A lysine sits in the middle of this site, at the end of a loop just before a strand, with two glutamates nearby. The target is a DUF4174 domain-containing protein from Algoriphagus sanaruensis, and the binder is a nanobody. Every structure and binding verdict here comes from computation, not experiment.

Target: MIWMLFLLLVSFQETPQKPKDLVWKYRILIIQGRNEPKLFEETLKAEIEERKLALFWFSEGKLEKTIYPKRIDEASFLSLIEKKERWILIGLDGGKKAVGVEDPDFETLKKIIDSMPMRRLERSRNG

Starting nanobody: EVQLQASGGGLVQAGGSLRLSCAASGSIYRFYSMAWYRQSPGKERELVAKSNDLVPTYADSVKGRFTISNDAAKNTVDLQMNSLKPEDTAVYYCNARVVRKRSSSGASDDVWGQGTQVTVSS

The two are predicted to dock like this:
């Protein structure tokens, strides 16, 4: 009896999330490069969370900072961004929406996200 | 300049299969999506299948029968059409939403291929 309870507890280890697991839950922003993007500032956190935006900053192939509460399969997220791209934005529907080769600018990202049909529906539900 | 070339259409009996292929050429930096649409006489063009998303999209009328696949290395998208029905008879068009190589902002364009006829006889 105790052995079966122990085995059940061990078997409940959480599986790392893949990009597909975020579809219809989060928009995904993947950023790569050695310089930290100016998106992790505390003043931006509320606007980022309001837009259901999950952020993942990779440096030298490793996840350095994130705004997302669960563990991820880092290789599967990195596979979404091309080597020369600084960032890629993926919408709630899992579709690629924008890429950039220069540092991400939150006002530009906000404009892109706020123009999406799902963002308009989202705001009417919360309003 | 970016061009799409569709191929693989033809005449097939109901219950049969066809594979459509769409090849892209030109100065393409990145594919955002590739899709197949179809148009029957007297009807509006409708989406059949869309790829390059994390979850592909299918029209309800083709789910379970059609499969879209892409090969980013070859710049192609294929539509495998199984269990064909007479109502699948249409001109099929491929579409791509692409970023051209000279775009610095990730701006994208819709590009359309010429249609390929699929005829399913009963």
């Amino acid at each position: 009896m105790i052995w079966m309870l122990f085995l059940l507890l061990v078997s409940f280890q959480e599986t790392p999330q893949k990009p597909k697991d975020l579809v219809w839950k989060y928009r995904i922003l993947i950023i790569q490069g050695r310089n930290e993007p100016k998106l992790f500032e505390e003043t931006l956190k509320a606007e980022i969370e309001e837009r259901k935006l999950a952020l993942f900053w990779f440096s030298e192939g490793k996840l350095e900072k994130t705004i997302y509460p669960k563990r991820i399969d880092e290789a599967s997220f990195l596979s979404l961004i091309e080597k020369k791209e600084r960032w890629i934005l993926i919408g709630l529907d899992g579709g690629k929406k924008a890429v950039g080769v220069e540092d991400p600018d939150f006002e530009t990202l906000k404009k892109i996200i706020d123009s999406m049909p799902m963002r308009r529906l989202e705001r009417s539900r919360n309003g | 300049e970016v061009q799409l070339q569709a191929s693989g259409g033809g005449l097939v009996q109901a219950g049969g299969s066809l594979r459509l292929s769409c090849a892209a050429s030109g100065s393409i930096y990145r594919f955002y999506s590739m899709a197949w649409y179809r148009q029957s006489p007297g009807k509006e063009r409708e989406l059949v299948a869309k790829s390059n998303d994390l979850v592909p999209t299918y029209a309800d009328s083709v789910k379970g029968r059609f499969t879209i696949s892409n090969d980013a290395a070859k710049n192609t998208v294929d539509l495998q059409m199984n269990s064909l029905k007479p109502e699948d008879t249409a001109v099929y068009y491929c579409n791509a939403r692409v970023v051209r190589k000279r775009s610095s902002s990730g701006a994208s364009d819709d590009v359309w291929g010429q249609g390929t006829q699929v005829t399913v006889s009963s």

Residues are numbered sequentially along each chain, not by an antibody scheme. The central lysine is the target's Lys96. Each mutant is built on, and compared with, the working design: the best so far.

## Mutant 1: positions 30 and 54

Q: The binder's Arg30, in CDR1, forms salt bridges with target Glu82 and Glu85 and hydrogen-bonds to the Leu80 backbone. Its Leu54, in CDR2, rests against target Pro19, Val23, Leu80 and Gly94. What do methionine in place of Arg30 and asparagine in place of Leu54 do to binding?

A: They sharply weaken predicted binding, and no reliable pose emerges. Losing a charge, putting a polar group on a greasy patch, or both could be responsible. The starting design stays.

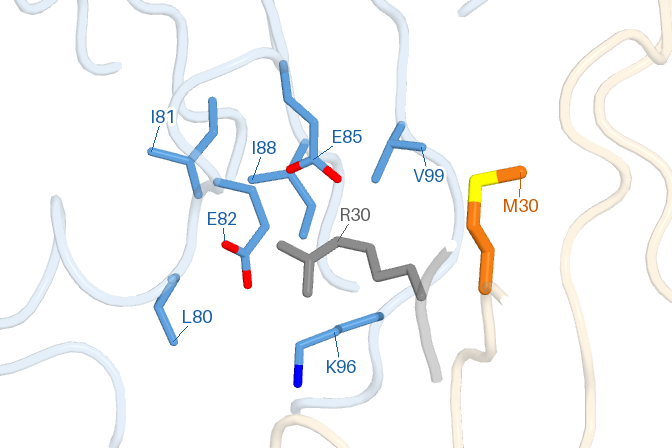
Methionine in place of Arg30, overlaid on the earlier pose near target Leu80, Glu82 and Glu85, with the old side chain gray, the new orange and the target blue. The close-ups each come from a single predicted structure, whose polar contacts are dashed; the text goes by what most predictions agree on, which may be fewer bonds.

## Mutant 2: position 32

Q: The binder's Tyr32, in CDR1, lies along target Lys96, Lys97, Ala98 and Val99, hydrogen-bonding to the Val99 backbone. Does phenylalanine in place of Tyr32 weaken the interaction?

A: No, the modelled interaction tightens. The ring keeps the same neighbors without the hydrogen bond, so the hydroxyl may not repay the cost of shedding its water. This becomes the working design.

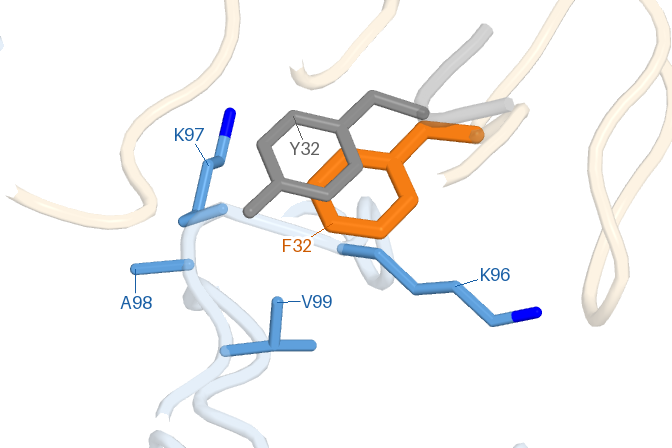
Phenylalanine in place of Tyr32, beside target Lys96 through Val99.

## Mutant 3: position 105

Q: The binder's Ser105, in CDR3, grazes target Val99. Might you tell me whether histidine in place of Ser105 makes a weaker binder?

A: Not weaker, just equivalent in the prediction. Histidine brushes target Trp87, Val99 and Gly100, apparently too lightly to matter. Serine stays.

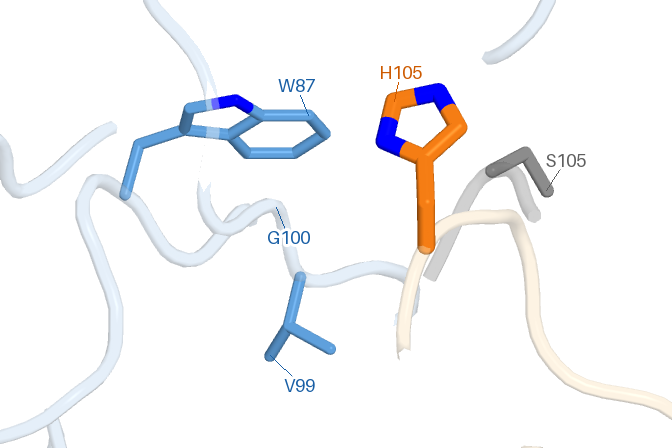
Histidine in place of Ser105 near target Trp87, Val99 and Gly100, with the old binder overlaid on the new pose.

## Mutant 4: position 30

Q: The binder's Arg30 pairs with target Glu82 and Glu85. What does phenylalanine in place of Arg30 do to binding?

A: Predicted binding collapses, leaving no trustworthy pose. An uncharged ring can supply neither the salt bridges nor the hydrogen bond to target Leu80, which probably explains the loss. Arginine stays.

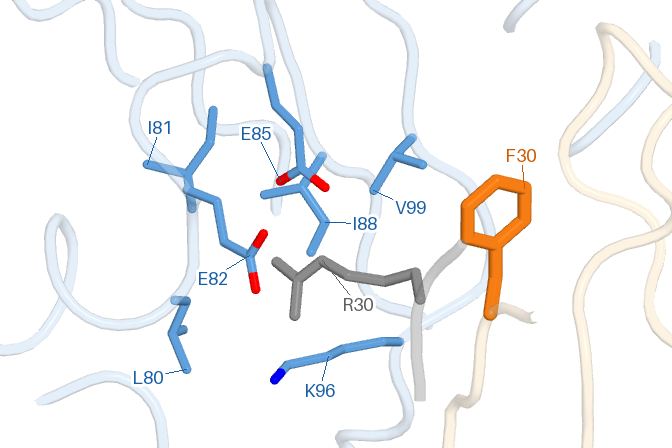
Phenylalanine in place of Arg30, overlaid on the earlier pose near target Leu80, Glu82 and Glu85.

## Mutant 5: position 54

Q: The binder's Leu54 covers the patch around target Pro19 and Val23. Does tyrosine in place of Leu54 weaken the interaction?

A: Yes, the computed interaction is far weaker, and the binder cannot be placed with confidence. A rigid, polar-tipped ring probably fits this patch less well than a compact aliphatic chain. Leucine stays.

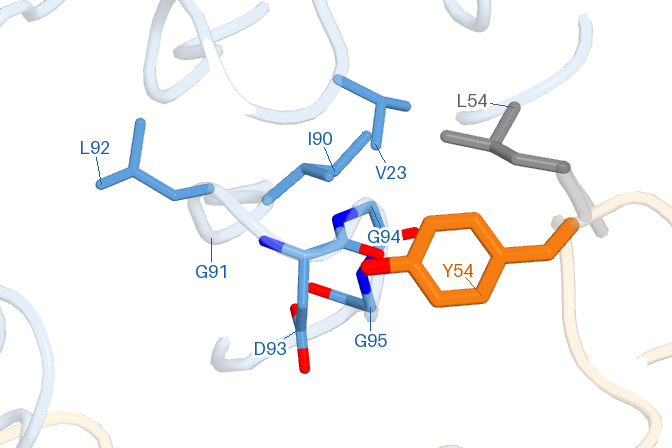
Tyrosine in place of Leu54, overlaid on the earlier pose near target Val23 and Gly94.

## Mutant 6: positions 30, 97 and 108

Q: The binder's Arg30 holds the target's glutamates. In CDR3, its Arg97 sits near the like-charged target Lys97, whose backbone hydrogen-bonds to that of binder Ser108. Might histidine in place of Arg30, asparagine in place of Arg97 and threonine in place of Ser108 make a weaker binder?

A: Yes, a much weaker one is predicted, with no dependable pose. Histidine is short and mostly uncharged, making position 30 the main suspect, though the substitutions are not separated. None is kept.

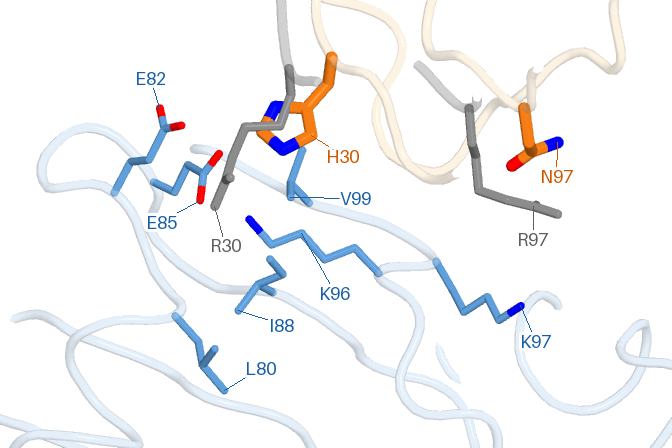
Histidine in place of Arg30 and asparagine in place of Arg97, with target Glu82, Glu85 and Lys97.

## Mutant 7: positions 30, 53 and 54

Q: Besides Arg30 at the target's glutamates and Leu54 on its hydrophobic patch, the binder has Asp53 in a salt bridge with target Lys96. What do histidine in place of Arg30, tyrosine in place of Asp53 and phenylalanine in place of Leu54 do?

A: They greatly weaken predicted binding, and the pose is uncertain. Two positions already shown to be sensitive change together, so little can be learned about position 53. All three are dropped.

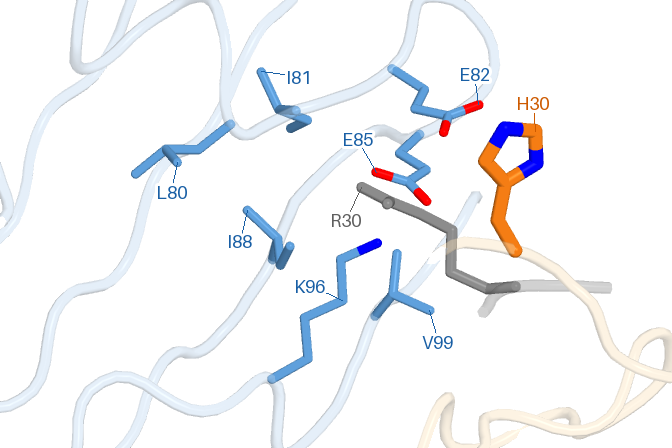
Histidine in place of Arg30, near target Leu80, Glu82 and Glu85.

## Mutant 8: positions 102 and 108

Q: In CDR3, the binder's Arg102 makes no lasting contact, while Ser108 shares a backbone hydrogen bond with target Lys97. Do methionine in place of Arg102 and glycine in place of Ser108 weaken the interaction?

A: No, it is predicted to tighten. Methionine settles against target Val99 and Val101, while glycine has no consistent partner. Hydrophobic contact, loop flexibility or both may help. The pair enters the working design.

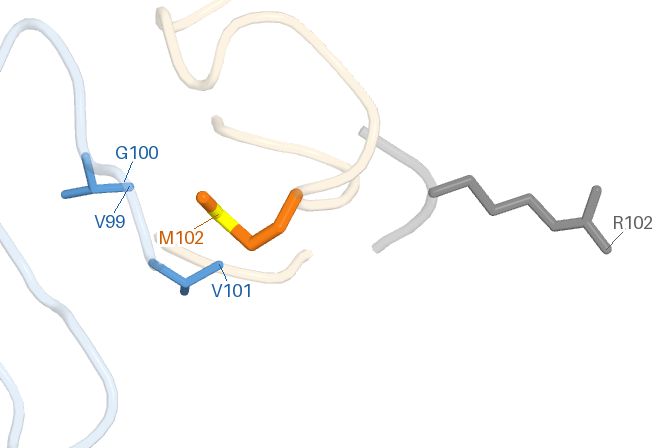
Methionine in place of Arg102 near target Val99 and Val101, with the old binder overlaid on the new pose.

## Mutant 9: positions 31, 32 and 52

Q: The binder's Phe31 skims target Lys96, Phe32 lines the adjoining strand, and Asn52 touches target Gly95. I wonder whether tyrosine in place of Phe31, tryptophan in place of Phe32 and aspartate in place of Asn52 make a weaker binder?

A: Yes, far weaker in the model. Tryptophan keeps the strand contacts, but positions 31 and 52 disengage, and binder Arg30 sits less snugly against target Glu85. The larger ring may displace its neighbors, though no single cause is isolated. Nothing is kept.

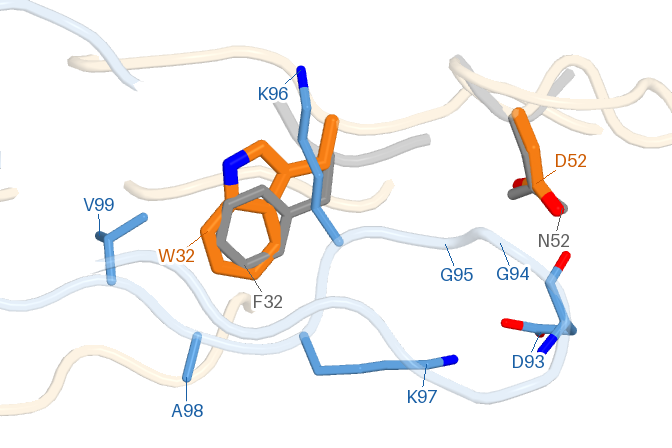
Tryptophan in place of Phe32 and aspartate in place of Asn52, along target Asp93 through Val99.

## Mutant 10: positions 52 and 53

Q: The binder's Asn52 touches target Gly95, and Asp53 pairs with target Lys96. What do aspartate in place of Asn52 and threonine in place of Asp53 do to binding?

A: Nothing notable; predicted binding holds steady. The new aspartate only grazes target Lys96, and threonine brushes Gly94. The lost salt bridge seems dispensable, or is offset as binder Ser105 meets target Trp87. The working design is unchanged.

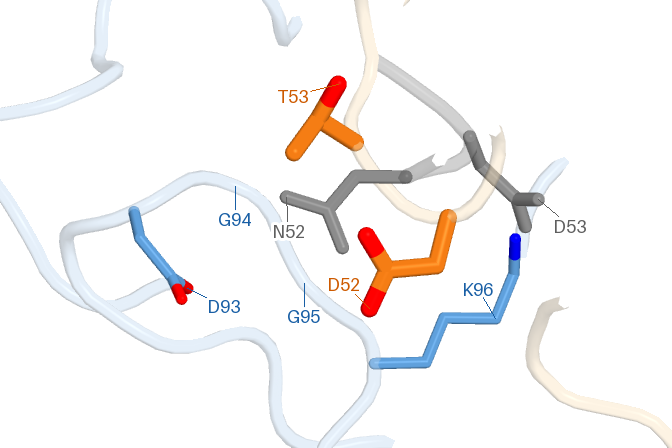
Aspartate in place of Asn52 and threonine in place of Asp53, beside target Asp93 through Lys96.

## Mutant 11: position 29

Q: The binder's Tyr29, in CDR1, leans on target Lys84 and hydrogen-bonds to Glu85. Does phenylalanine in place of Tyr29 weaken the interaction?

A: No, the computed interaction strengthens. Phenylalanine stays against target Lys84 and adds a hydrogen bond to it through its backbone. Binder Asp53 also trades its salt bridge for contact with target Gly94 and Gly95. Losing the hydroxyl may let the loops settle better. This becomes the working design.

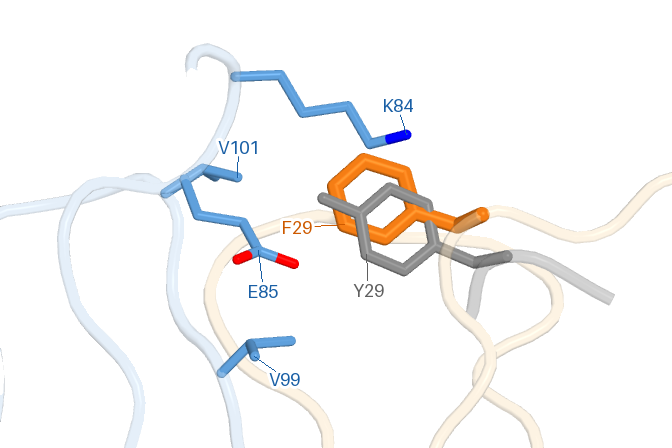
Phenylalanine in place of Tyr29, with target Lys84, Glu85, Val99 and Val101.

## Mutant 12: positions 29 and 53

Q: The binder's Phe29 rests on target Lys84, and Asp53 on target Gly94 and Gly95. Could you tell me whether leucine in place of Phe29 and asparagine in place of Asp53 make a weaker binder?

A: Yes, a far weaker one is expected. Leucine still touches target Lys84 but loses the backbone hydrogen bond, while asparagine hydrogen-bonds to target Lys96. Since position 53 has tolerated losing its charge, the missing ring is the likelier, though unproven, cause. Neither is kept.

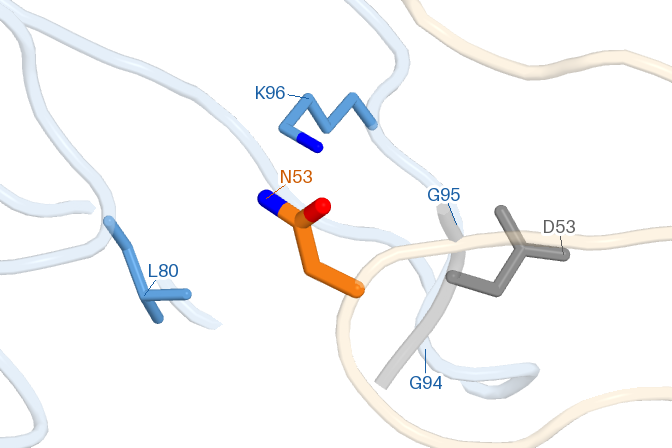
Asparagine in place of Asp53, near target Gly94, Gly95 and Lys96.

## Mutant 13: position 32

Q: The binder's Phe32 lies along target Lys96 through Val99. What does tyrosine in place of Phe32 do now?

A: It weakens predicted binding. The hydrogen bond to the target Val99 backbone returns, but binder Ser104 loses hold of target Val101 and Glu102. As in mutant 2, the hydroxyl seems to cost more than it earns. Phenylalanine stays.

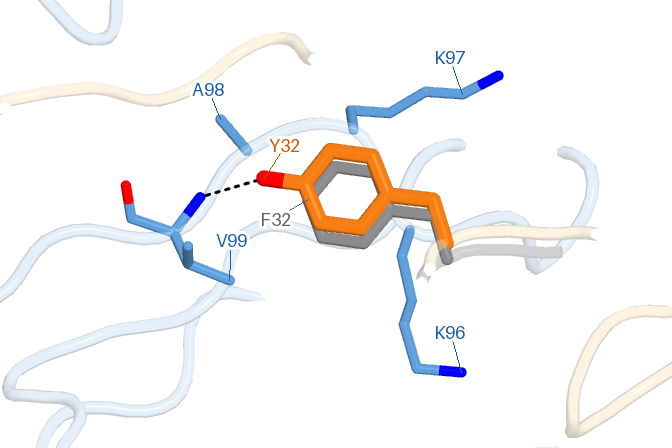
Tyrosine in place of Phe32, beside target Lys96 through Val99.

## Mutant 14: position 108

Q: The binder's Gly108 has no persistent target contact. Does serine in place of Gly108 weaken the interaction?

A: Yes, the modelled interaction weakens. Serine finds no partner either, and binder Ser104 again lets go of target Val101 and Glu102. Glycine probably helps indirectly, by allowing a favorable CDR3 shape, and it stays.

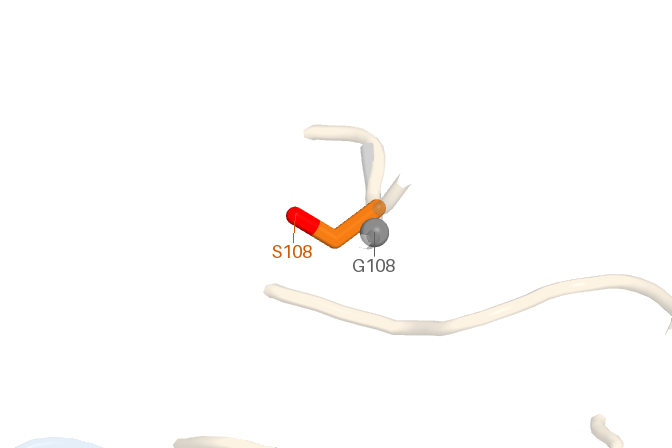
Serine in place of Gly108, with no target residue close enough to draw.

## Mutant 15: positions 54 and 102

Q: The binder's Leu54 covers target Pro19, Val23, Leu80 and Gly94, and Met102 contacts target Val99 and Val101. Might tyrosine in place of Leu54 and tryptophan in place of Met102 make a weaker binder?

A: Yes, a weaker binder is predicted. Tyrosine reaches target Lys20 but loses Leu80 and a backbone hydrogen bond to Gly94, while tryptophan finds no stable contact. Either ring may fit poorly, and tyrosine has already failed alone. Both are dropped.

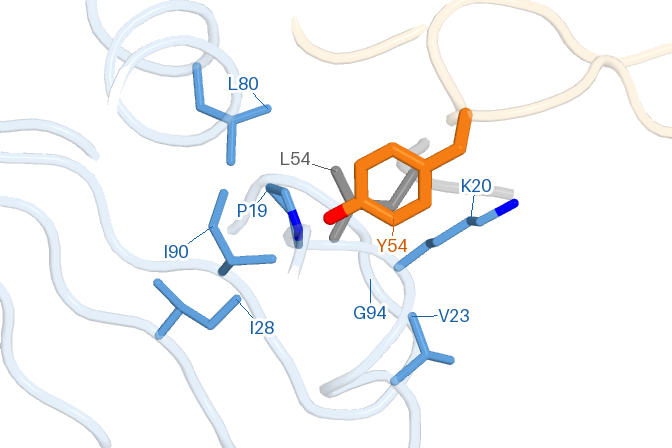
Tyrosine in place of Leu54, among target Pro19, Lys20, Val23, Leu80 and Gly94.

## Mutant 16: position 106

Q: The binder's Gly106, in CDR3, pairs backbone to backbone with target Val99. What does alanine in place of Gly106 do to binding?

A: Predicted binding is essentially unchanged. The hydrogen bond persists, presumably because it needs no side chain and the methyl group has room. Glycine stays.

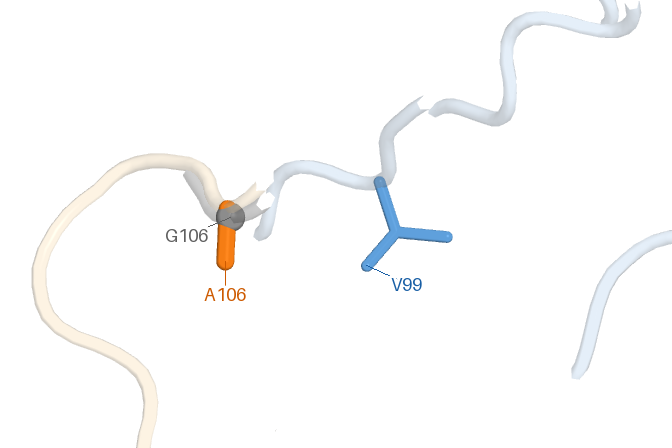
Alanine in place of Gly106, beside target Val99.

## Mutant 17: positions 31, 55 and 97

Q: The binder's Phe31 skims target Lys96, Val55 brushes target Lys20, Val23 and Asp93, and Arg97 has no regular partner. Do valine in place of Phe31, phenylalanine in place of Val55 and asparagine in place of Arg97 weaken the interaction?

A: No, the predicted interaction tightens, although the new side chains make slight contact at most. Binder Phe29 now reaches target Val99 and Val101, and binder Asp53 regains its salt bridge with target Lys96. Less positive charge near the target's lysines may help, but the contacts single out no substitution. All three are kept.

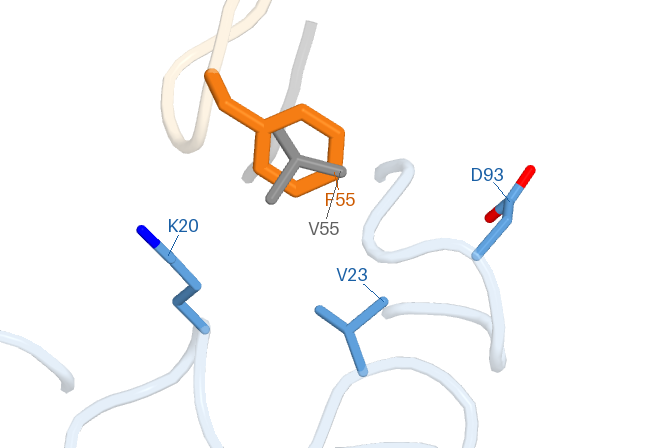
Phenylalanine in place of Val55, near target Lys20, Val23 and Asp93.

## What this target wants

Mutant 17 is the best design overall, with a confidently modelled interface and predicted binding far better than at the start. It carries the substitutions from mutants 2, 8, 11 and 17.

Final nanobody: EVQLQASGGGLVQAGGSLRLSCAASGSIFRVFSMAWYRQSPGKERELVAKSNDLFPTYADSVKGRFTISNDAAKNTVDLQMNSLKPEDTAVYYCNANVVRKMSSSGAGDDVWGQGTQVTVSS

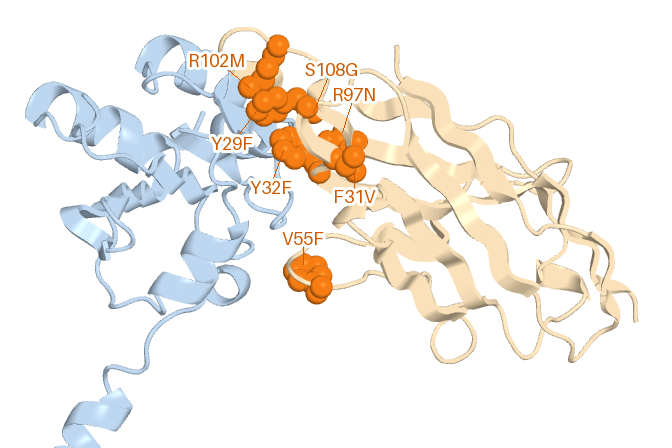
The final complex, with the target pale blue, the binder pale orange and side chains that differ from the start as orange spheres.

The predictions favor arginine at binder position 30, facing target Glu82 and Glu85, and leucine at 54, against target Pro19 and Gly94. Every replacement of either comes with weaker predicted binding. They favor phenylalanine over tyrosine at binder positions 29 and 32, resting on target Lys84 and along Lys96 through Val99 respectively, even at the price of a side-chain hydrogen bond.

In CDR3, they favor glycine at 108 and, less certainly, methionine at 102 against target Val99. The backbones of binder residues 104, 106 and 108 hydrogen-bond to target Val101, Val99 and Lys97. Binder positions 52, 53, 105 and 106 tolerate some change.

The predictions argue against an uncharged residue at binder position 30, a ring at 54, hydroxyls at 29 and 32, and serine at 108. Tryptophan at 32 or 102 and leucine at 29 also look unpromising, though they appear only alongside other substitutions.